Side-chain changes in a nanobody directed at a Pyrobaculum DUF2203 protein

The site considered here, on a DUF2203 domain-containing protein from Pyrobaculum, mixes aromatic and aliphatic side chains with acidic and basic ones across helices, strands and loops. A binder has to cover nonpolar surface without leaving the nearby charges deprived of both water and a partner. Nothing here is measured: all structures and effects on binding are a model's predictions.

Target sequence: MRLFTLKEANEIIKELRPLLLPVVQTARRWDSLTPQEMEEMERQAEWLLKAAAEMGFIIRDFVNGIVDFPAVTKNGEFVYLCWKVDEPEVMFYHGPEGFRGRRRINPELFQ

Starting nanobody (VHH, 113 residues): QVQLVESGGGLVQPGRSLRLSCAASGYNVSLSEMAWYRQAPGKQRELVASILLSGSKNYADSVKGRFTISRDNGKNTVYLQMNSLKPEDTAVYYCNVAGSDYWGQGTQVTVSS

Predicted structure:
């Protein structure tokens, strides 16, 4: 499993945001999409999932635009750096408890 | 508008099986990571299993090899197959859309001799 630094995650989201955001916007209208729109959105989402798997990060949710990057703290704790597509940068992390338990990044814990 | 309805719980003897269902409406289960949590009396709610968008599955150590999460996108439903149930599996089981405040009301599973 690839581990990311905060810097790497922040570099990736600059390129990821313009690709992910349109899919998220479409997915939020999922109940009003035509079959053609649904099929196109699913194709775009599948491409993004394959790209994420190749690069080693995880797209958790297309409706809320949640992305996790496997990482390790300076103390050796295994965590996920966590980003929502509407956030300007990677500002949070969480352990195995998931998104609901995410905490603000302390710069002393990462780099 | 989002509604998650869990079902399939009950009172069973140790060693038996149950299959929980989480039927979603107002939300598409294929677009999010979906999870099952459980909460025993006096304890914090804990993650039991999750199924990622890729189809990859994660399990708490206490249930690995006994529980299986699955998803049927055509029925907009998530399942938890619980085999070899133990008294320590007694809890209210909740379905959750990962990264959200959307939860079902829960279904009670009681494993007692």
């Amino acid at each position: 499993m690839r581990l990311f630094t905060l810097k790497e995650a922040n570099e990736i989201i600059k390129e990821l945001r313009p690709l992910l955001l349109p899919v998220v916007q479409t997915a939020r209208r999922w109940d009003s999409l035509t079959p053609q729109e649904m099929e196109e959105m699913e194709r775009q989402a599948e491409w993004l999932l394959k790209a994420a798997a190749e690069m080693g990060f995880i797209i958790r949710d297309f409706v809320n635009g949640i992305v996790d990057f496997p990482a390790v703290t300076k103390n050796g704790e295994f965590v996920y750096l966590c980003w929502k597509v509407d956030e300007p940068e990677v500002m949070f992390y969480h352990g195995p408890e998931g998104f609901r338990g995410r905490r603000r990044i302390n710069p002393e814990l990462f780099q | 508008q989002v509604q998650l309805v869990e079902s399939g719980g009950g009172l069973v003897q140790p060693g038996r099986s149950l299959r929980l269902s989480c039927a979603a409406s107002g939300y598409n289960v294929s677009l999010s990571e979906m999870a099952w949590y459980r909460q025993a009396p006096g304890k914090q709610r804990e993650l039991v299993a999750s199924i990622l968008l890729s189809g990859s599955k994660n399990y708490a150590d206490s249930v690995k090899g006994r529980f299986t999460i699955s998803r049927d996108n055509g029925k907009n439903t998530v399942y938890l197959q619980m085999n070899s149930l133990k008294p320590e599996d007694t809890a209210v089981y909740y379905c959750n859309v990962a990264g959200s405040d959307y939860w079902g009301q829960g279904t009670q599973v009681t494993v007692s001799s």

Residues are numbered sequentially along each chain, not by an antibody scheme. Each design is made from, and compared with, the best sequence so far, called the parent sequence. The model cannot place the starting nanobody on the target with confidence.

The mutation G99F, in CDR3, is computed to be favorable. The nanobody now takes a defined position, with its Phe99 against target Arg60, Ile66, His94 and the target's own Phe99. Glycine has no side chain to offer, whereas a phenyl ring can cover both aliphatic carbon and the flat faces of arginine and histidine, so the ring plausibly acts as an anchor. G99F is carried forward.

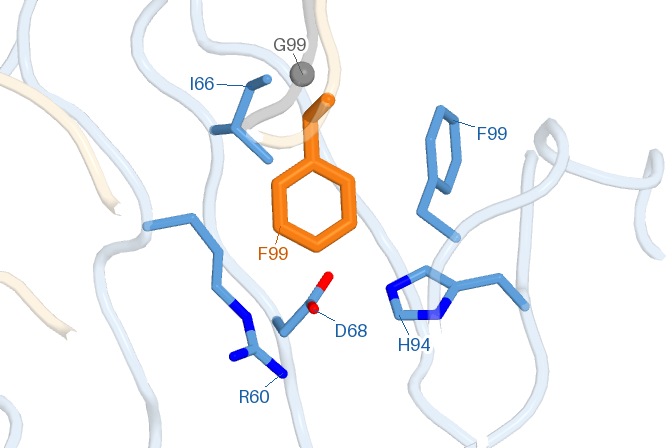
G99F with target Arg60, Ile66, Asp68, His94 and Phe99; in the close-ups the old side chain is gray, the new one orange and the target's residues blue. Throughout, dashed lines are the polar contacts of just the one model drawn; the discussion ignores those that don't recur across predictions.

With N28V, in CDR1, the nanobody is less likely to bind, by the model. Asparagine and valine both rest against target Trp30, while binder Leu31 shifts from that tryptophan to target Met41 and Phe62. Position 28 may prefer a polar side chain, but the contacts give no clear cause. The mutation is dropped.

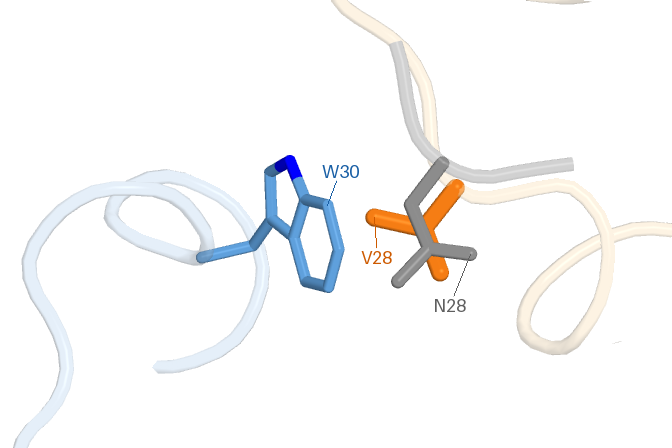
N28V beside target Trp30.

S32A, also in CDR1, is computed to be neutral. Alanine touches target Asp61 as serine does. Elsewhere, binder Tyr37 gains a hydrogen bond to the backbone of target Glu97, and target Phe99 trades its contact with binder Phe99 for contacts with binder Tyr37 and Arg45. The hydroxyl appears dispensable in this setting, but its removal brings no net gain and the parent sequence stands.

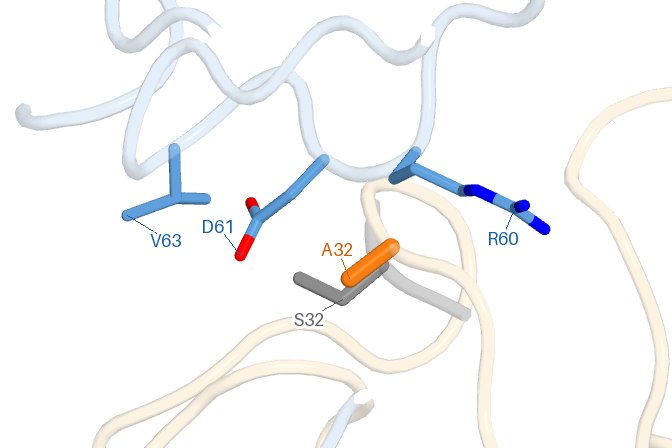
S32A with target Arg60, Asp61 and Val63.

The model rates N28S+L53V as more likely to bind. Binder Ser28 stays against target Trp30. In CDR2, Val53 keeps leucine's contacts with target Leu49 and Phe62 but gives up those with Ile59 and Arg60. Binder Tyr27 gains a hydrogen bond to target Asn64, and binder Leu31 moves from target Trp30 to Met41 and Phe62. The smaller side chains may let the loops settle better, although the Leu31 shift also accompanies the unfavorable N28V and is evidently not sufficient. Neither mutation can be credited alone, and both enter the parent sequence.

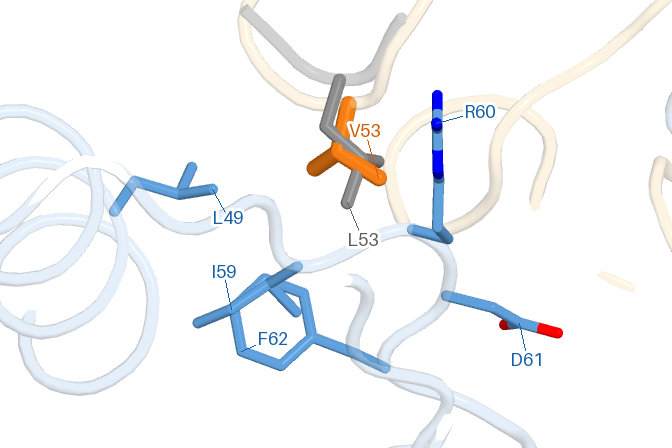
L53V with target Leu49, Ile59, Arg60 and Phe62.

L31F, in CDR1, leaves predicted binding about the same. Leucine lies against target Ala27, Met41 and Phe62; phenylalanine loses Ala27, keeps the others and reaches Met38 and Glu42. The main-chain hydrogen bond with target Phe62 persists. The larger ring seems to exchange one patch of surface for another, and leucine is retained.

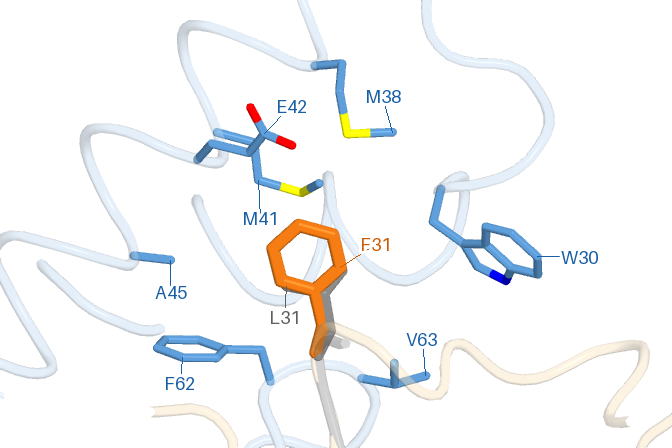
L31F with target Met38, Met41, Glu42 and Phe62.

G26M likewise makes no appreciable computed difference. As either glycine or methionine, this CDR1 residue only grazes target Trp30, so the added side chain apparently finds little to bury itself against. It is not adopted.

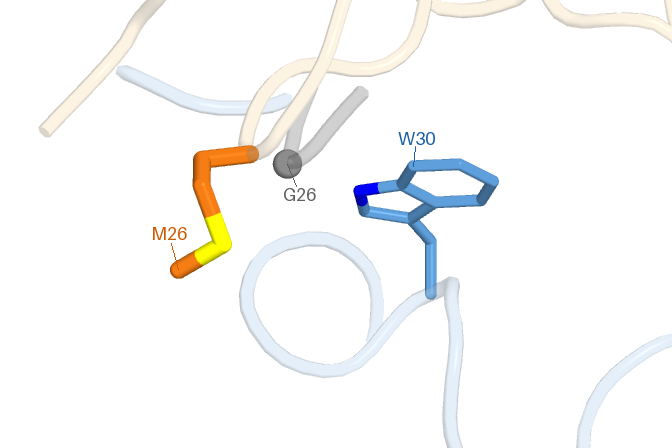
G26M beside target Trp30.

L31V is computed to be strongly unfavorable. In the parent sequence, Leu31 sits among target Ala27, Met41 and Phe62 and pairs its backbone with that of Phe62; with valine, the model no longer finds a reliable arrangement of the complex. Since phenylalanine is tolerated, the likely difficulty is shape. Valine is shorter and branches next to the backbone, where it could disturb that pairing. Leu31 stays.

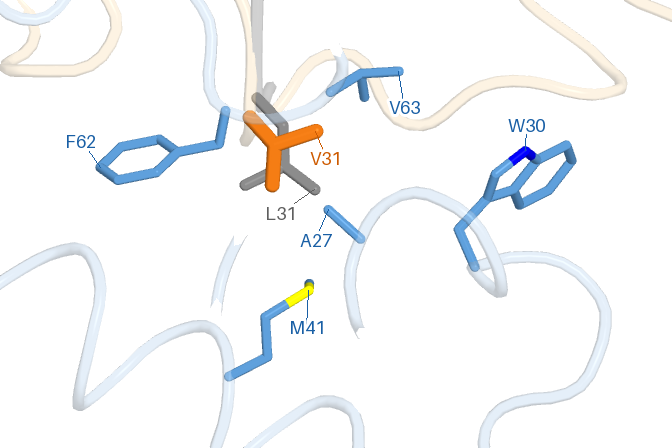
L31V with target Ala27, Met41, Phe62 and Val63.

The CDR1 design Y27R+S32N is much less likely to bind, by the model. Binder Tyr27 hydrogen-bonds to target Asp61 and Asn64 and lies against Asp61 and Val63, whereas arginine keeps only the Val63 contact and forms no salt bridge with the aspartate. At binder position 32, asparagine meets target Val63 and loses serine's hydrogen bond and contact with Asp61. Binder Phe99 also leaves target His94. The loss of partners for Asp61 is a plausible cause, but the two mutations cannot be separated, and both are discarded.

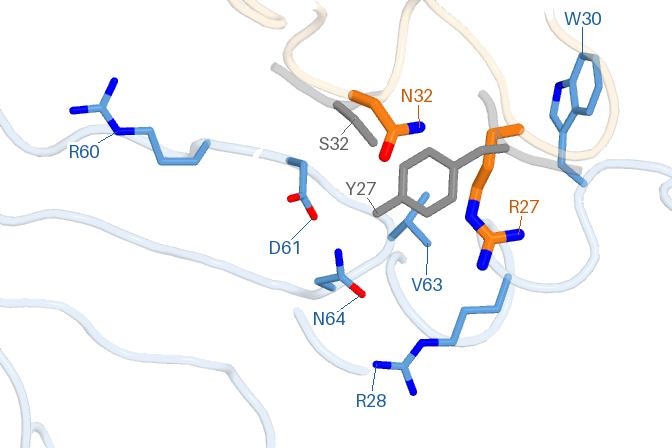
Y27R+S32N with target Trp30, Arg60, Asp61, Val63 and Asn64.

S32A, made again in a parent sequence that now includes N28S+L53V, is computed to be favorable. Here serine hydrogen-bonds to target Asp61, and alanine gives up that bond while staying in contact. The contacts do not explain the gain, though a hydrogen bond may fail to repay the cost of stripping water from a hydroxyl. The same mutation is neutral in the earlier background, so its predicted value depends on the surrounding sequence. Ala32 is carried forward.

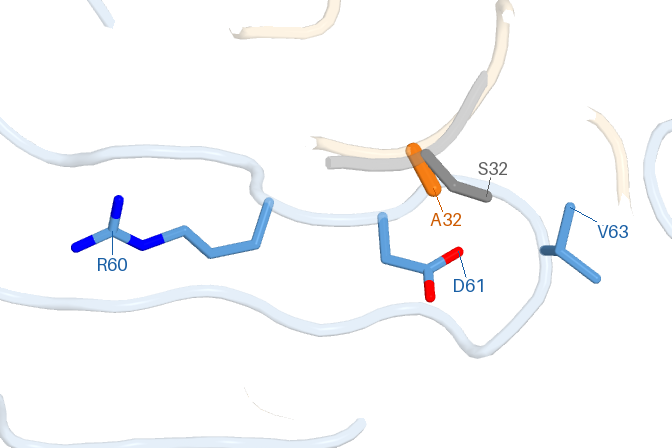
S32A beside target Asp61, with Arg60 and Val63.

For E33D, in CDR1, the computed effect is unfavorable. Both acids lie against target Arg60, form a salt bridge with it and share a main-chain hydrogen bond with it. The only contact lost is between binder Asn76 and target Trp30. Glutamate's extra methylene may allow the same interactions with better geometry, and Glu33 is kept.

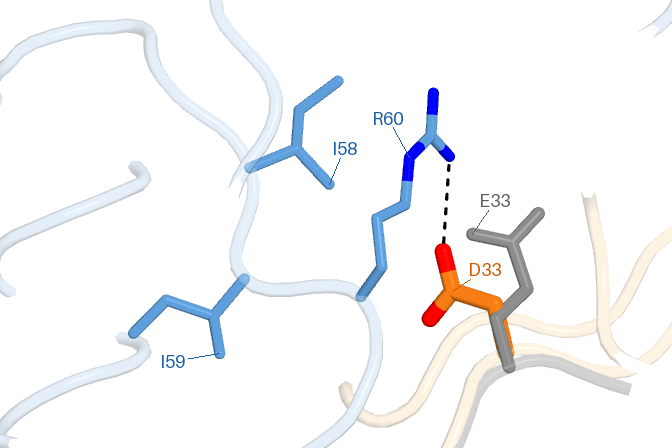
E33D with target Ile58, Ile59 and Arg60.

L31N makes binding less likely, by the model. The backbone hydrogen bond with target Phe62 survives, but leucine's nonpolar contacts with target Ala27, Met41, Phe62 and Val63 all disappear. An amide probably suits this greasy patch poorly. The penalty is milder than for valine, which suggests that shape matters here as well as hydrophobicity. The parent sequence is unchanged.

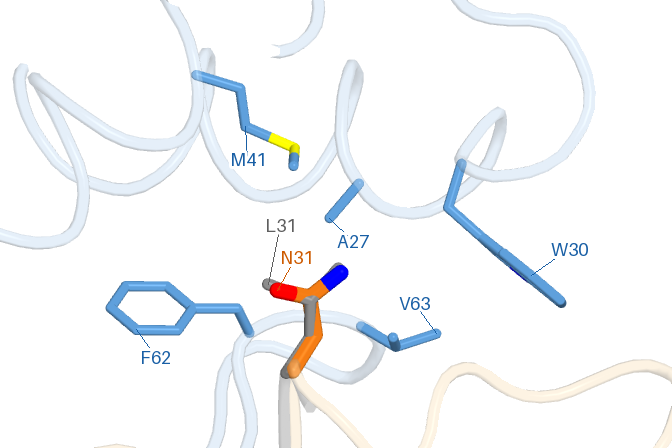
L31N with target Ala27, Met41, Phe62 and Val63.

S54T+F99R, spanning CDR2 and CDR3, is computed to be highly unfavorable. Binder Thr54 makes fuller contact with target Leu49 than serine does. Binder Arg99 still touches target Arg60 and hydrogen-bonds to the backbone of Pro96, but it loses the ring's contacts with His94 and Gly98 and brings a positive charge close to that of Arg60. Binder Ala98 gains contact with target Asp61, while binder Asn76 leaves target Trp30. Repulsion and lost aromatic contact are reasonable suspects, though this design alone cannot assign the cause. Neither mutation is kept.

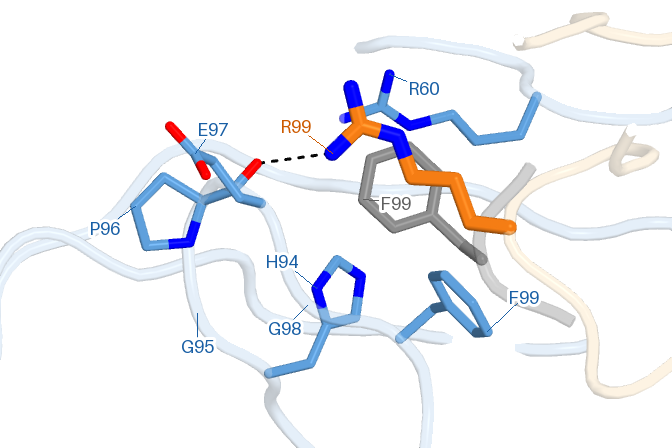
F99R with target Arg60, His94, Pro96 and Gly98.

With S54M, predicted binding becomes far less likely. Methionine rests against target Leu49, which serine only brushes, and binder Phe99 gains contact with target Phe99. In the binder's framework, however, Tyr37 loses its hydrogen bond to the backbone of target Glu97, and Trp103 parts from target Phe99. The long side chain may tilt the nanobody, gaining local contact at the expense of interactions elsewhere. Ser54 remains.

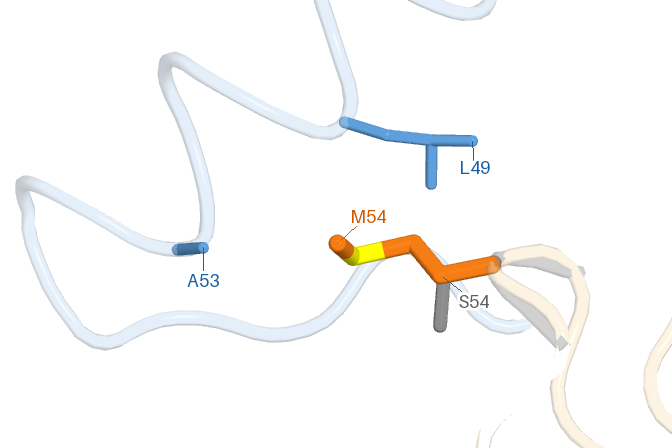
S54M with target Leu49 and Ala53.

S54T on its own is computed to be neutral. Threonine increases contact with target Leu49 without other changes, so the position seems to accept a little extra bulk without benefiting from it. This result points to F99R as the main liability in S54T+F99R. Threonine is not carried forward.

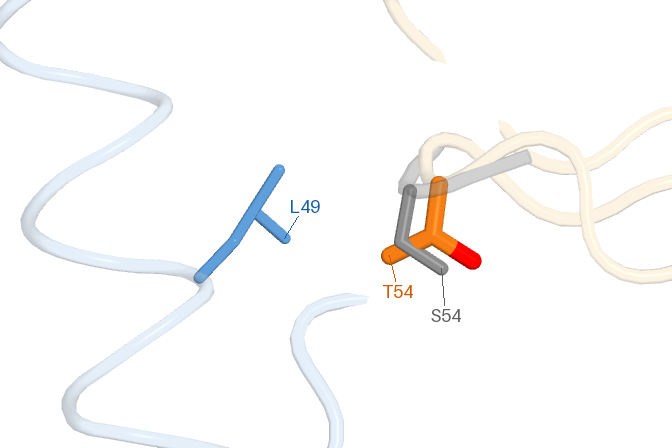
S54T beside target Leu49.

The model finds Y27M strongly unfavorable. Tyrosine lies against target Asp61, Val63 and Asn64 and hydrogen-bonds to Asp61 and Asn64, while methionine touches only Val63. Binder Leu31 also loses target Ala27 and Val63. Like arginine earlier, methionine fails to reproduce the tyrosine's interactions, which suggests that this spot calls for a hydroxyl held on a rigid ring. Tyr27 is retained.

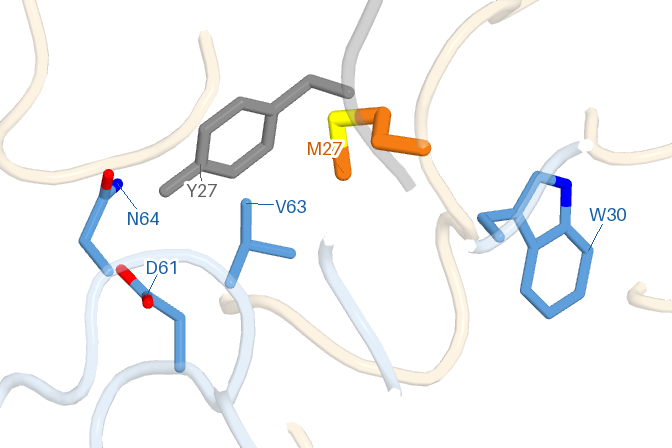
Y27M with target Trp30, Asp61, Val63 and Asn64.

L52E, in CDR2, yields a nanobody that is more likely to bind, by the model. Leucine only skims target Ile58, and glutamate makes similarly light contact with Ile58 and Arg60, while binder Asn76 loses its contact with target Trp30. No salt bridge forms at position 52, so the contacts explain little. Longer-range attraction to target Arg60, or the removal of a poorly buried hydrophobic group, could account for the gain. L52E is kept.

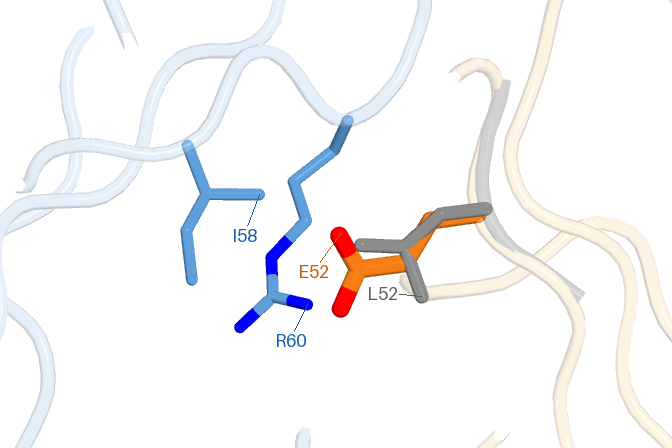
L52E with target Ile58 and Arg60.

The best design overall is N28S+S32A+L52E+L53V+G99F. It is far more likely to bind than the starting nanobody, by the model, and its interface is predicted with confidence.

Final sequence: QVQLVESGGGLVQPGRSLRLSCAASGYSVSLAEMAWYRQAPGKQRELVASIEVSGSKNYADSVKGRFTISRDNGKNTVYLQMNSLKPEDTAVYYCNVAFSDYWGQGTQVTVSS

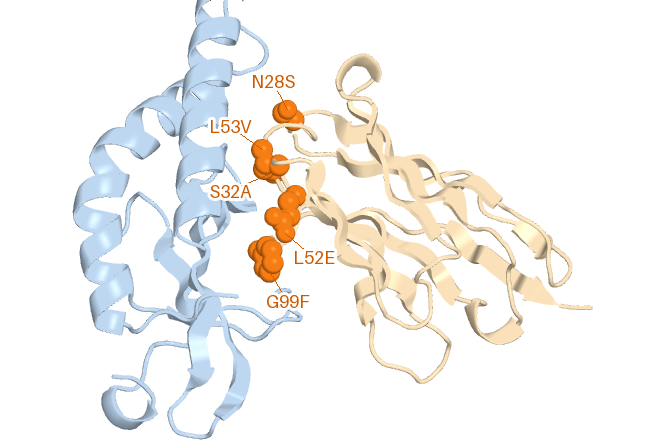
The whole final complex, with the target pale blue, the binder pale orange and the side chains that differ from the start as orange spheres.

The predictions favor a binder that engages the target from Arg60 to Asn64 through CDR1. Binder position 27 does best as tyrosine, hydrogen-bonded to target Asp61 and Asn64. Position 31 calls for a hydrophobic residue with the reach of leucine or phenylalanine against target Met41 and Phe62, and position 33 for a glutamate paired with target Arg60; both positions also bond backbone to backbone with the target. In CDR3, a phenyl ring at position 99 covers target Arg60, His94 and Gly98. Binder Val53 meets target Leu49 and Phe62, and the framework contributes through Tyr37, Gln44 and Trp103, which contact the target loop from Glu97 to Arg100.

Around this core, the predictions favor small residues at binder positions 32 and 54 and glutamate at 52, and they accommodate serine at 28. They disfavor valine at 28, valine or asparagine at 31, loss of the tyrosine at 27, a shorter acid at 33, a side chain as long as methionine at 54 and, probably, a positive charge at 99 beside target Arg60.